# Designing an antibody against a Pseudomonas Sel1 repeat protein

The target was a Sel1 repeat family protein from Pseudomonas, possibly a single domain of it.

Target sequence: MRVAEWLLDSPRLSESHNAKHLAGRLLKQPAREGVVAAQSRLGQLMCRECGNARDRRIGQDLLRQAARAGDHRAQVELGLLED

Its site was mostly helical and rich in positive charge, including Lys28, Arg54, Arg56, Arg57, Arg64 and Arg68. Among these lay hydrophobic Ile58, Leu62 and Leu81, polar Gln60 and Gln65, and acidic Asp61 and Glu82.

The binder was an antibody Fv with heavy (HC) and light (LC) chains.

Starting design: VH: QVQLPESGPRLVKPSETLSLTCSVSGESINKRSNLWTWIRQHPGKGLEWIGNINYRGGTNYSPSLKTRLTISIDTSKNQFYLRLNSATAADTAVYYCAREKLSRDPDDDSGFVMDVWGQGTTVTVSS VL: DIVMTQSPLSLPVTPGEPASISCRSSQSVDDELGYRLLDWYLQKPGQSPQLLIYLGSRRFSGVPDRFSGSGSGTYFTLKISRVEAEDVGVYYCMQLVQNNQTFGQGTKVEIK

Folding the sequences together gives this model.
Amino acid sequence: MRVAEWLLDSPRLSESHNAKHLAGRLLKQPAREGVVAAQSRLGQLMCRECGNARDRRIGQDLLRQAARAGDHRAQVELGLLED
Amino acid sequence: QVQLPESGPRLVKPSETLSLTCSVSGESINKRSNLWTWIRQHPGKGLEWIGNINYRGGTNYSPSLKTRLTISIDTSKNQFYLRLNSATAADTAVYYCAREKLSRDPDDDSGFVMDVWGQGTTVTVSS
Amino acid sequence: DIVMTQSPLSLPVTPGEPASISCRSSQSVDDELGYRLLDWYLQKPGQSPQLLIYLGSRRFSGVPDRFSGSGSGTYFTLKISRVEAEDVGVYYCMQLVQNNQTFGQGTKVEIK
Repeated sequence: MRVAEWLLDSPRLSESHNAKHLAGRLLKQPAREGVVAAQSRLGQLMCRECGNARDRRIGQDLLRQAARAGDHRAQVELGLLED
Repeated sequence: QVQLPESGPRLVKPSETLSLTCSVSGESINKRSNLWTWIRQHPGKGLEWIGNINYRGGTNYSPSLKTRLTISIDTSKNQFYLRLNSATAADTAVYYCAREKLSRDPDDDSGFVMDVWGQGTTVTVSS
Repeated sequence: DIVMTQSPLSLPVTPGEPASISCRSSQSVDDELGYRLLDWYLQKPGQSPQLLIYLGSRRFSGVPDRFSGSGSGTYFTLKISRVEAEDVGVYYCMQLVQNNQTFGQGTKVEIK
């Protein structure tokens, strides 16, 4: 969680493809284990970064799981996708 | 209601370019949440995925068609396009366009799915 | 390409009886997060395809609950608990685990 958040929130690294890819890999296990913040961040990343159907299906479902658990980031992101 | 009529020449000569248009009505094509998809169905056979395109023009193509295939989008016309170069008789099919969109399920279940399909247009490649 | 193989290719049914269609993939369609990246579509005679099941087992909005999907990895099943006359058509599975999406060859369901 902490390393992934640093990669995504660092001013130097936040727009790097490699940093986003690494953050995505680091978030998968906590997201699988049900960590709400990981589901929210990974879901957002997958919906925004990839144009393929797989990532959109997975990312949206992660966002829904996090949103149902009360995560504000996920609730906002789902609203944007539904528009 | 969202509709996706396909249009283009119904007869294409071998070696020429097969070109189709999908006209999107009832919503803007310029939405980050959507993928716009081409699928075809050969006579008496099943469905074959061709490729898709997002609102920024990013594409994914079927490997078997990739070397001949271009999918493009024009947000000002609310249309996306299929071009398949060097057509052969094997390209004879019904061509569908489809929208992949976040589907809001009344049972609180949702996902990105191909929820709207065009009616299909038949293209024959024949000399 | 991931090859999707359906069985049977033709399935004559009697209304009121159950039906089962299988779909086998040449590679796993599960992802490392546990999602099963497999859809089921129905193409009724003279119509465009319509979505029935996504993510292996989730019923699309408006699809009757007599349809159910199950399976994981390389083997998936679509079941119709009691076939109705309106269920005739060709059923397709489709994988989306890779950027390239591929359909099965179809299973034609028709009334005996």

Numbering runs sequentially along each chain, and residues without an HC or LC label belong to the target. Each round was compared with the best design so far, called the working design. All structures and outcomes came from computer predictions, and none was confirmed by experiment.

## Round 1

HC G111K with LC E32R was predicted to impair binding. No reliable pose emerged. LC Glu32 had formed a salt bridge with Lys28, so arginine there plausibly replaced attraction with repulsion. HC Gly111 had only grazed Gln60, and lysine added bulk and further positive charge.

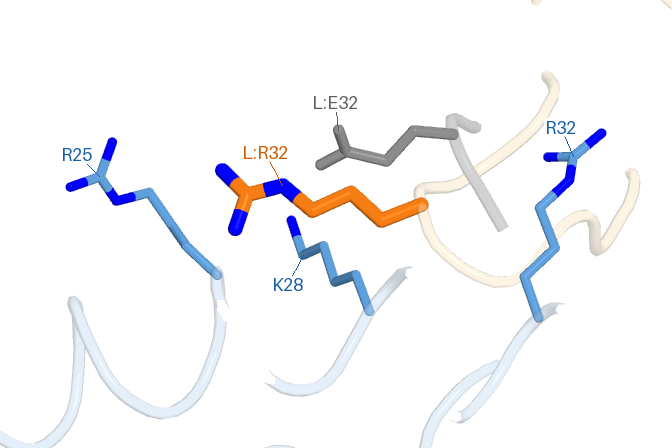
LC E32R is overlaid on the earlier pose near target Arg25, Lys28 and Arg32, with the old side chain gray, the new one orange and target residues blue. Here and below, any dashes link polar atoms that lie close in one sampled model; the description keeps to bonds found in a majority of the models.

## Round 2

The pair HC L35H and HC D108E ranked lower. HC Leu35 had rested against Gly51, Asn52 and Arg56, while HC Asp108 had formed salt bridges with Arg64 and Arg68. Histidine changed shape and polarity, and glutamate lengthened the acid, but without a dependable pose the cause remained open.

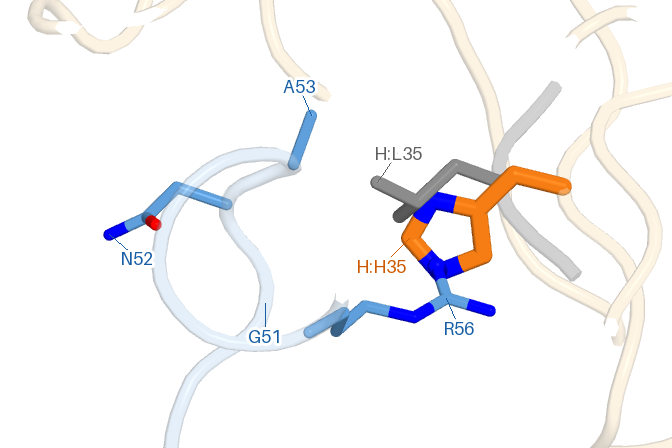
HC L35H is shown with target Gly51, Asn52, Ala53 and Arg56.

## Round 3

With HC D108Y and LC D39N, predicted affinity fell. Each removed a carboxylate paired with arginine: HC Asp108 with Arg64 and Arg68, and LC Asp39 with Arg57. Losing negative charge against a basic surface was a reasonable explanation, although the variant could not be placed with confidence.

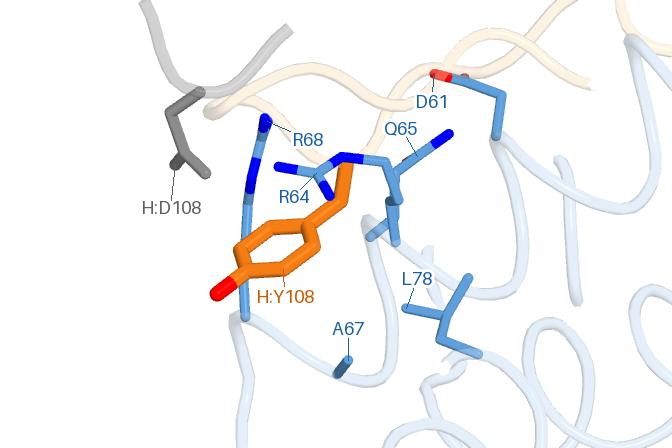
HC D108Y is overlaid on the earlier pose near target Arg64 and Arg68.

## Round 4

HC D115N was predicted to stabilize the complex, and it entered the working design. Neither aspartate nor asparagine at this CDR-H3 position touched the target consistently. However, HC Pro106 gained a backbone hydrogen bond to Arg68, suggesting that removing the charge acted indirectly, through the shape of the loop.

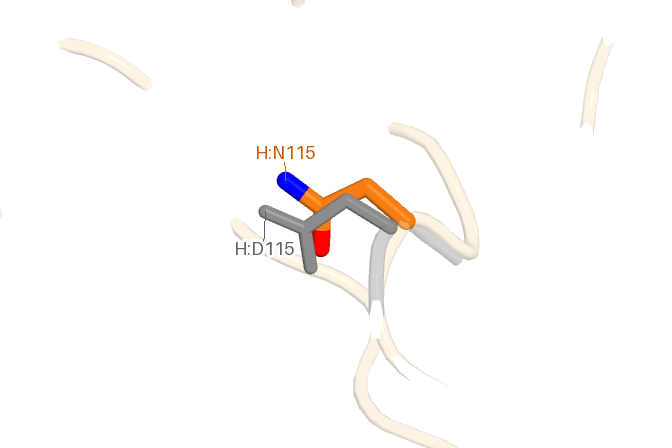
HC D115N is shown with no target residue close enough to draw.

## Round 5

HC D108I left the ranking about the same and was not kept. In the working design, HC Asp108 now made only a backbone hydrogen bond to Arg64, and isoleucine made no steady contact. With its earlier salt bridges already gone, the acid appeared dispensable.

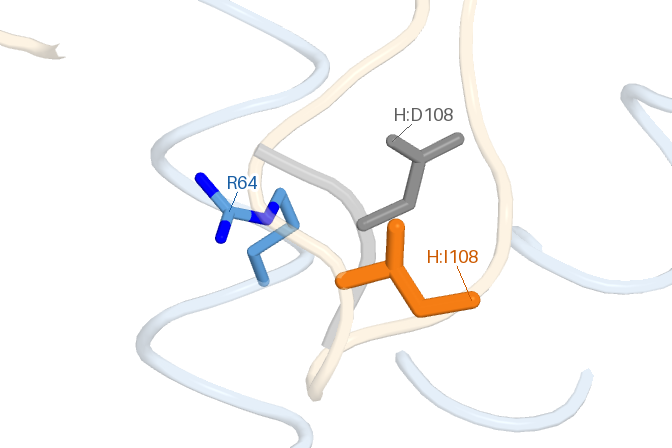
HC D108I is shown with target Arg64.

## Round 6

Predicted affinity rose with HC K101G and LC D39E, and both were carried forward. HC Lys101 had only brushed Gln60 and Glu82, and glycine made no stable contact. LC Glu39 preserved the salt bridge to Arg57 with a longer side chain. Elsewhere, LC Leu55 gained packing against Asp61, while HC Leu102 lost Arg56 and HC Arg104 lost Leu78. Less positive charge or a better reach to Arg57 could have explained the gain.

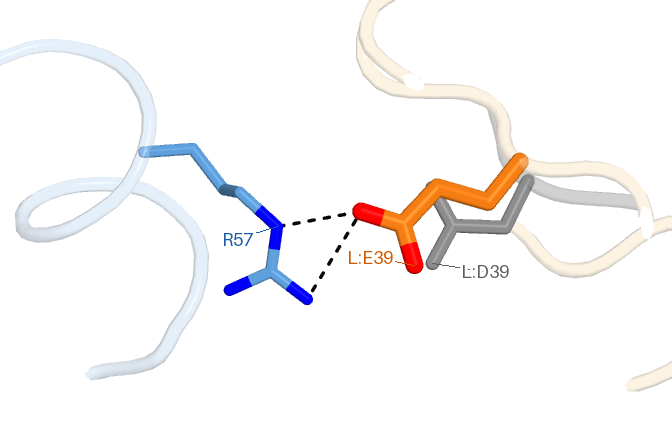
LC D39E is shown with target Arg57.

## Round 7

HC G58N ranked about level with the working design and was set aside. This CDR-H2 position had no lasting target contact with either residue. A backbone hydrogen bond appeared between LC Val97 and Arg54, while one between HC Arg32 and Arg56 disappeared.

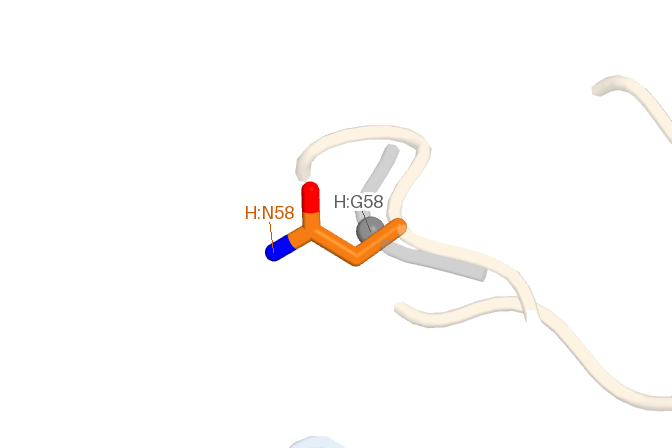
HC G58N is shown with no target residue within drawing range.

## Round 8

Together, HC P106G, LC E32D, LC Y35R and LC V97G were predicted to destabilize the complex greatly. Glycine at HC 106 lost the backbone hydrogen bonds to Arg64 and Arg68, perhaps by loosening the loop. LC Asp32 retained the Lys28 salt bridge, and LC 97 remained marginal.

LC Tyr35 had packed against Ile58, Asp61 and Leu62 and hydrogen-bonded to Asp61 and Gln65. Arginine reached the same residues and formed a salt bridge with Asp61, but it may have been a poor substitute for a flat ring on this partly hydrophobic patch.

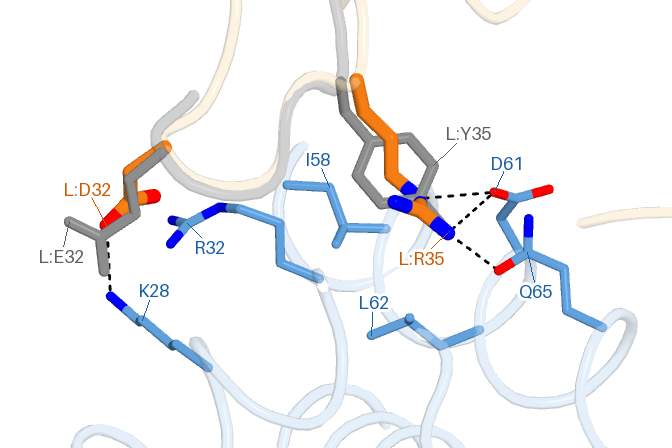
LC Y35R and LC E32D are shown with target Lys28, Arg32, Ile58, Asp61, Leu62 and Gln65.

## Round 9

A variant bearing HC L35R, HC N54S, HC G101P and HC L102P ranked far lower. HC Leu35 had packed against Asn52, Ala53 and Arg56, whereas arginine kept only Arg56, setting like charges side by side. Proline at HC 102 gave up the leucine's packing on Gln60 and Leu81 and scarcely reached Leu78. HC 54 and HC 101 had little contact to lose, although adjacent prolines may have distorted CDR-H3.

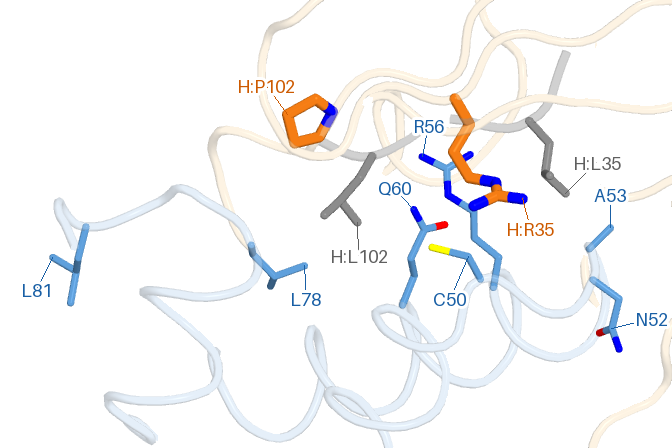
HC L35R and HC L102P are shown with target residues including Arg56, Gln60, Leu78 and Leu81.

## Round 10

Predicted affinity fell when HC K31H, HC N60R, HC E100F and HC D109Y were combined. Phenylalanine at HC 100 packed against Ala53 and Arg57 but could not keep the glutamate's salt bridge to Arg57. HC 31 lost its contact with Asp83, and HC 60 lost its hydrogen bond to the Gly51 backbone, while HC 109 stayed peripheral. The new packing apparently did not repay these losses.

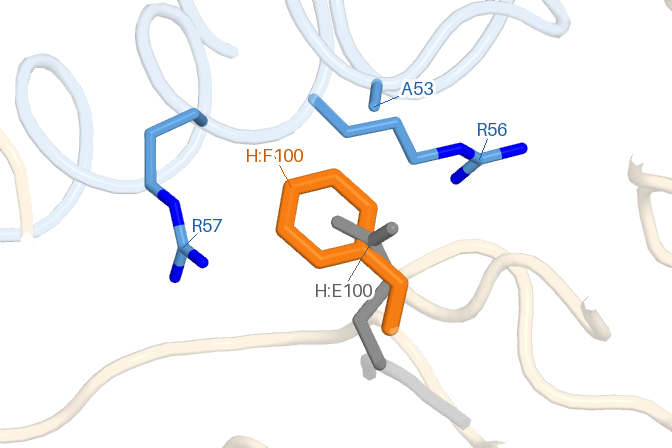
HC E100F is shown with target Ala53, Arg56 and Arg57.

## Round 11

HC S103I, LC Y35R, LC E39D and LC V97G were predicted to impair binding severely, and no trustworthy pose was found. HC Ser103 and LC Val97 had only skimmed the target. Removing the LC Tyr35 ring from Ile58 and Leu62 was a likelier cause, as was shortening the acid facing Arg57, which reversed part of round 6.

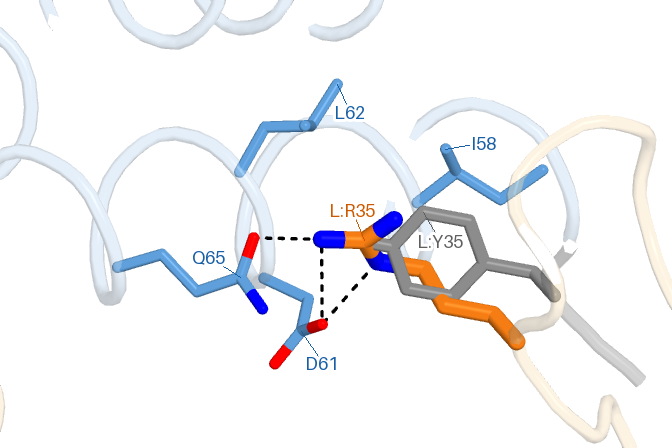
LC Y35R is shown with target Ile58, Asp61, Leu62 and Gln65.

## Round 12

LC Y54G with LC L96A made little difference to the ranking, and neither was retained. Framework residue LC Tyr54 had no steady contact. Alanine at LC 96 lost the leucine's packing on Ala53 but still met Arg57. LC Leu37 gained packing on Arg57 and LC Val97 a backbone bond to Arg54, possibly offsetting HC contacts lost at Gly51, Asn52 and Arg56.

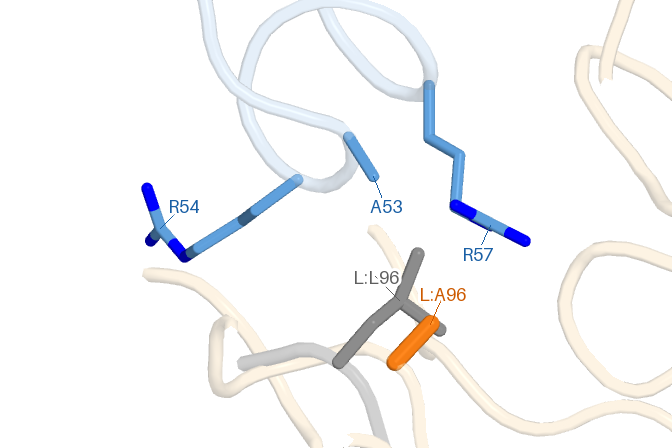
LC L96A is shown with target Ala53, Arg54 and Arg57.

## Round 13

With HC G58I, HC S103L, HC N115D and LC Y35R, predicted affinity dropped sharply. The pose was too uncertain to interpret. The HC positions had made little or no contact, though HC N115D undid the favorable substitution of round 4. LC Y35R again removed the ring from Ile58 and Leu62, but because other substitutions accompanied it, its share of the loss was unknown.

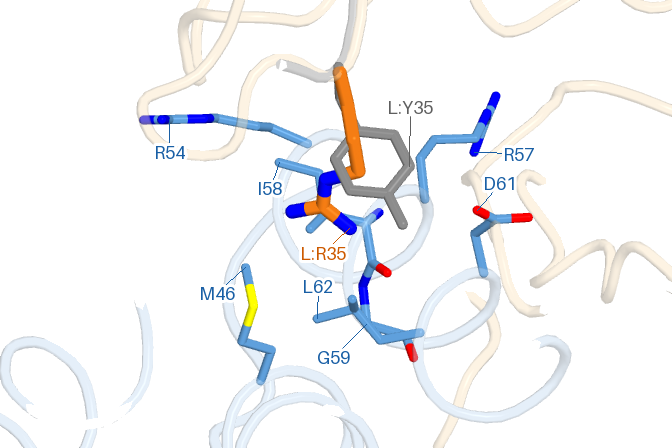
LC Y35R is overlaid on the earlier pose near target Ile58, Asp61 and Leu62.

## Round 14

HC N30T, HC G58N, HC L102H and HC D108I together were predicted to improve binding, and all joined the working design. HC Leu102 had packed against Gln60, Leu78 and Leu81. Histidine packed against Gln60, Leu81 and Glu82 and added hydrogen bonds to Gln60 and Glu82, its polar ring suiting this mixed surface.

HC Ile108 lay against Arg68, where the aspartate had by then lacked steady contact. HC 30 and HC 58 stayed off the target, and HC Pro106 lost its backbone bonds. Since HC G58N and HC D108I had each been neutral earlier, histidine was a plausible contributor, though it was not tested alone.

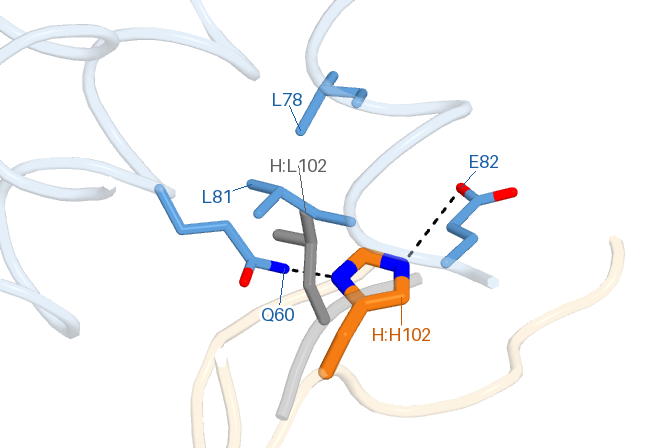
HC L102H is shown with target Gln60, Leu78, Leu81 and Glu82.

## Round 15

LC E32D left predicted affinity essentially unchanged and was not adopted. Aspartate lost the glutamate's packing against Lys28 but kept the salt bridge, as well as the backbone hydrogen bond to target Arg32. Charge seemed to matter more than length here, making this substitution an unlikely main cause of the loss in round 8.

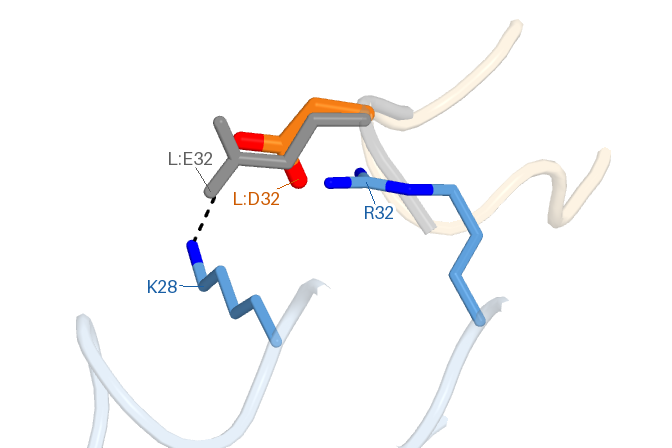
LC E32D is shown with target Lys28 and Arg32.

## Round 16

The combination of HC R32H, HC N60S, HC I108V and LC E39P ranked much lower. The antibody adopted a different pose. Proline at LC 39 abolished the salt bridge to Arg57, HC 32 lost its backbone bond to Arg56, and HC 60 lost its bond to Gly51. HC Val108 still met Arg68 and also touched Leu80. Losing the polar anchors together may have let the antibody shift.

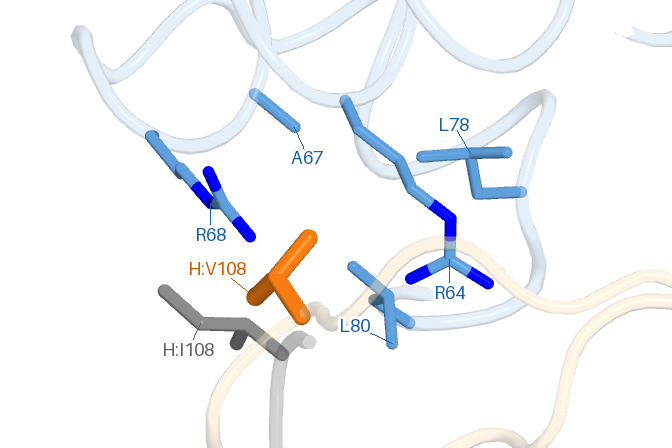
HC I108V is shown with target residues including Arg68 and Leu80.

## Round 17

HC H102N, HC F112N, LC L96F and LC N99T were predicted to destabilize the complex markedly. Asparagine at HC 102 still hydrogen-bonded to Gln60 but lost Leu81 and Glu82. At HC 112, asparagine kept a backbone bond to Arg57 and packing on Gln60, but lost the phenylalanine's packing against Arg56 and Arg57. LC Phe96 extended its contacts to Arg54, and LC 99 remained at the fringe near Asn52. Replacing the CDR-H3 rings with small amides probably cost too much buried surface.

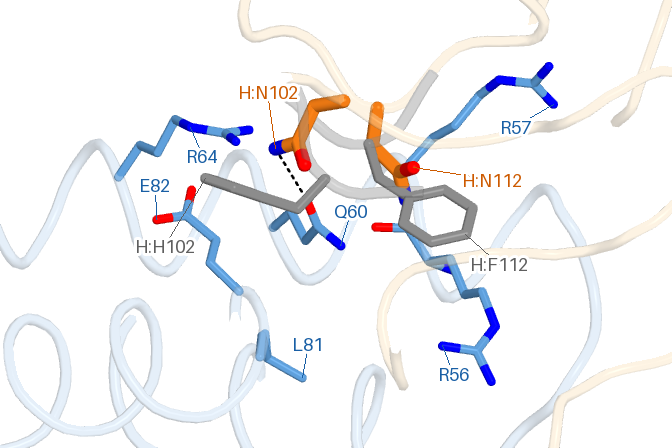
HC F112N and HC H102N are shown with target Arg56, Arg57, Gln60, Arg64, Leu81 and Glu82.

## The best design

The design from round 14 was the best overall and ranked far above the start, with moderate confidence in its predicted interface. It carried N30T, G58N, K101G, L102H, D108I and D115N in the HC, and D39E in the LC.

Final design: VH: QVQLPESGPRLVKPSETLSLTCSVSGESITKRSNLWTWIRQHPGKGLEWIGNINYRGNTNYSPSLKTRLTISIDTSKNQFYLRLNSATAADTAVYYCAREGHSRDPDIDSGFVMNVWGQGTTVTVSS VL: DIVMTQSPLSLPVTPGEPASISCRSSQSVDDELGYRLLEWYLQKPGQSPQLLIYLGSRRFSGVPDRFSGSGSGTYFTLKISRVEAEDVGVYYCMQLVQNNQTFGQGTKVEIK

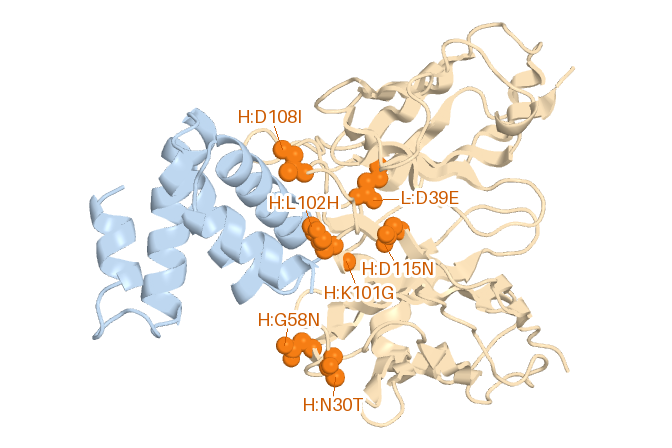
The final complex is shown with the target pale blue, the binder pale orange and side chains that differ from the start as orange spheres.

## What this target wants from a binder

The predictions favored acids facing the target's basic residues: HC Glu100 and LC Glu39 at Arg57, and either glutamate or aspartate at LC 32 beside Lys28. The best model also paired LC Asp31 with Arg54 and HC Asp109 with Arg68. Acids without a salt bridge appeared expendable, as at HC 115 and eventually HC 108.

The favored designs also used rings to cover the helical surface: LC Tyr35 over Ile58, Asp61 and Leu62, HC Phe112 along Arg56, Arg57 and Gln60, and HC His102 against Gln60, Leu81 and Glu82. HC Leu35 supplied nonpolar packing at Ala53 and Arg56, and HC Asn60 a hydrogen bond to the Gly51 backbone.

The predictions disfavored arginine at LC 32, LC 35 and HC 35, loss of either acid at Arg57, proline at HC 102, and small polar replacements for the CDR-H3 rings. Because these substitutions were all tested in combinations, each warning remained an inference.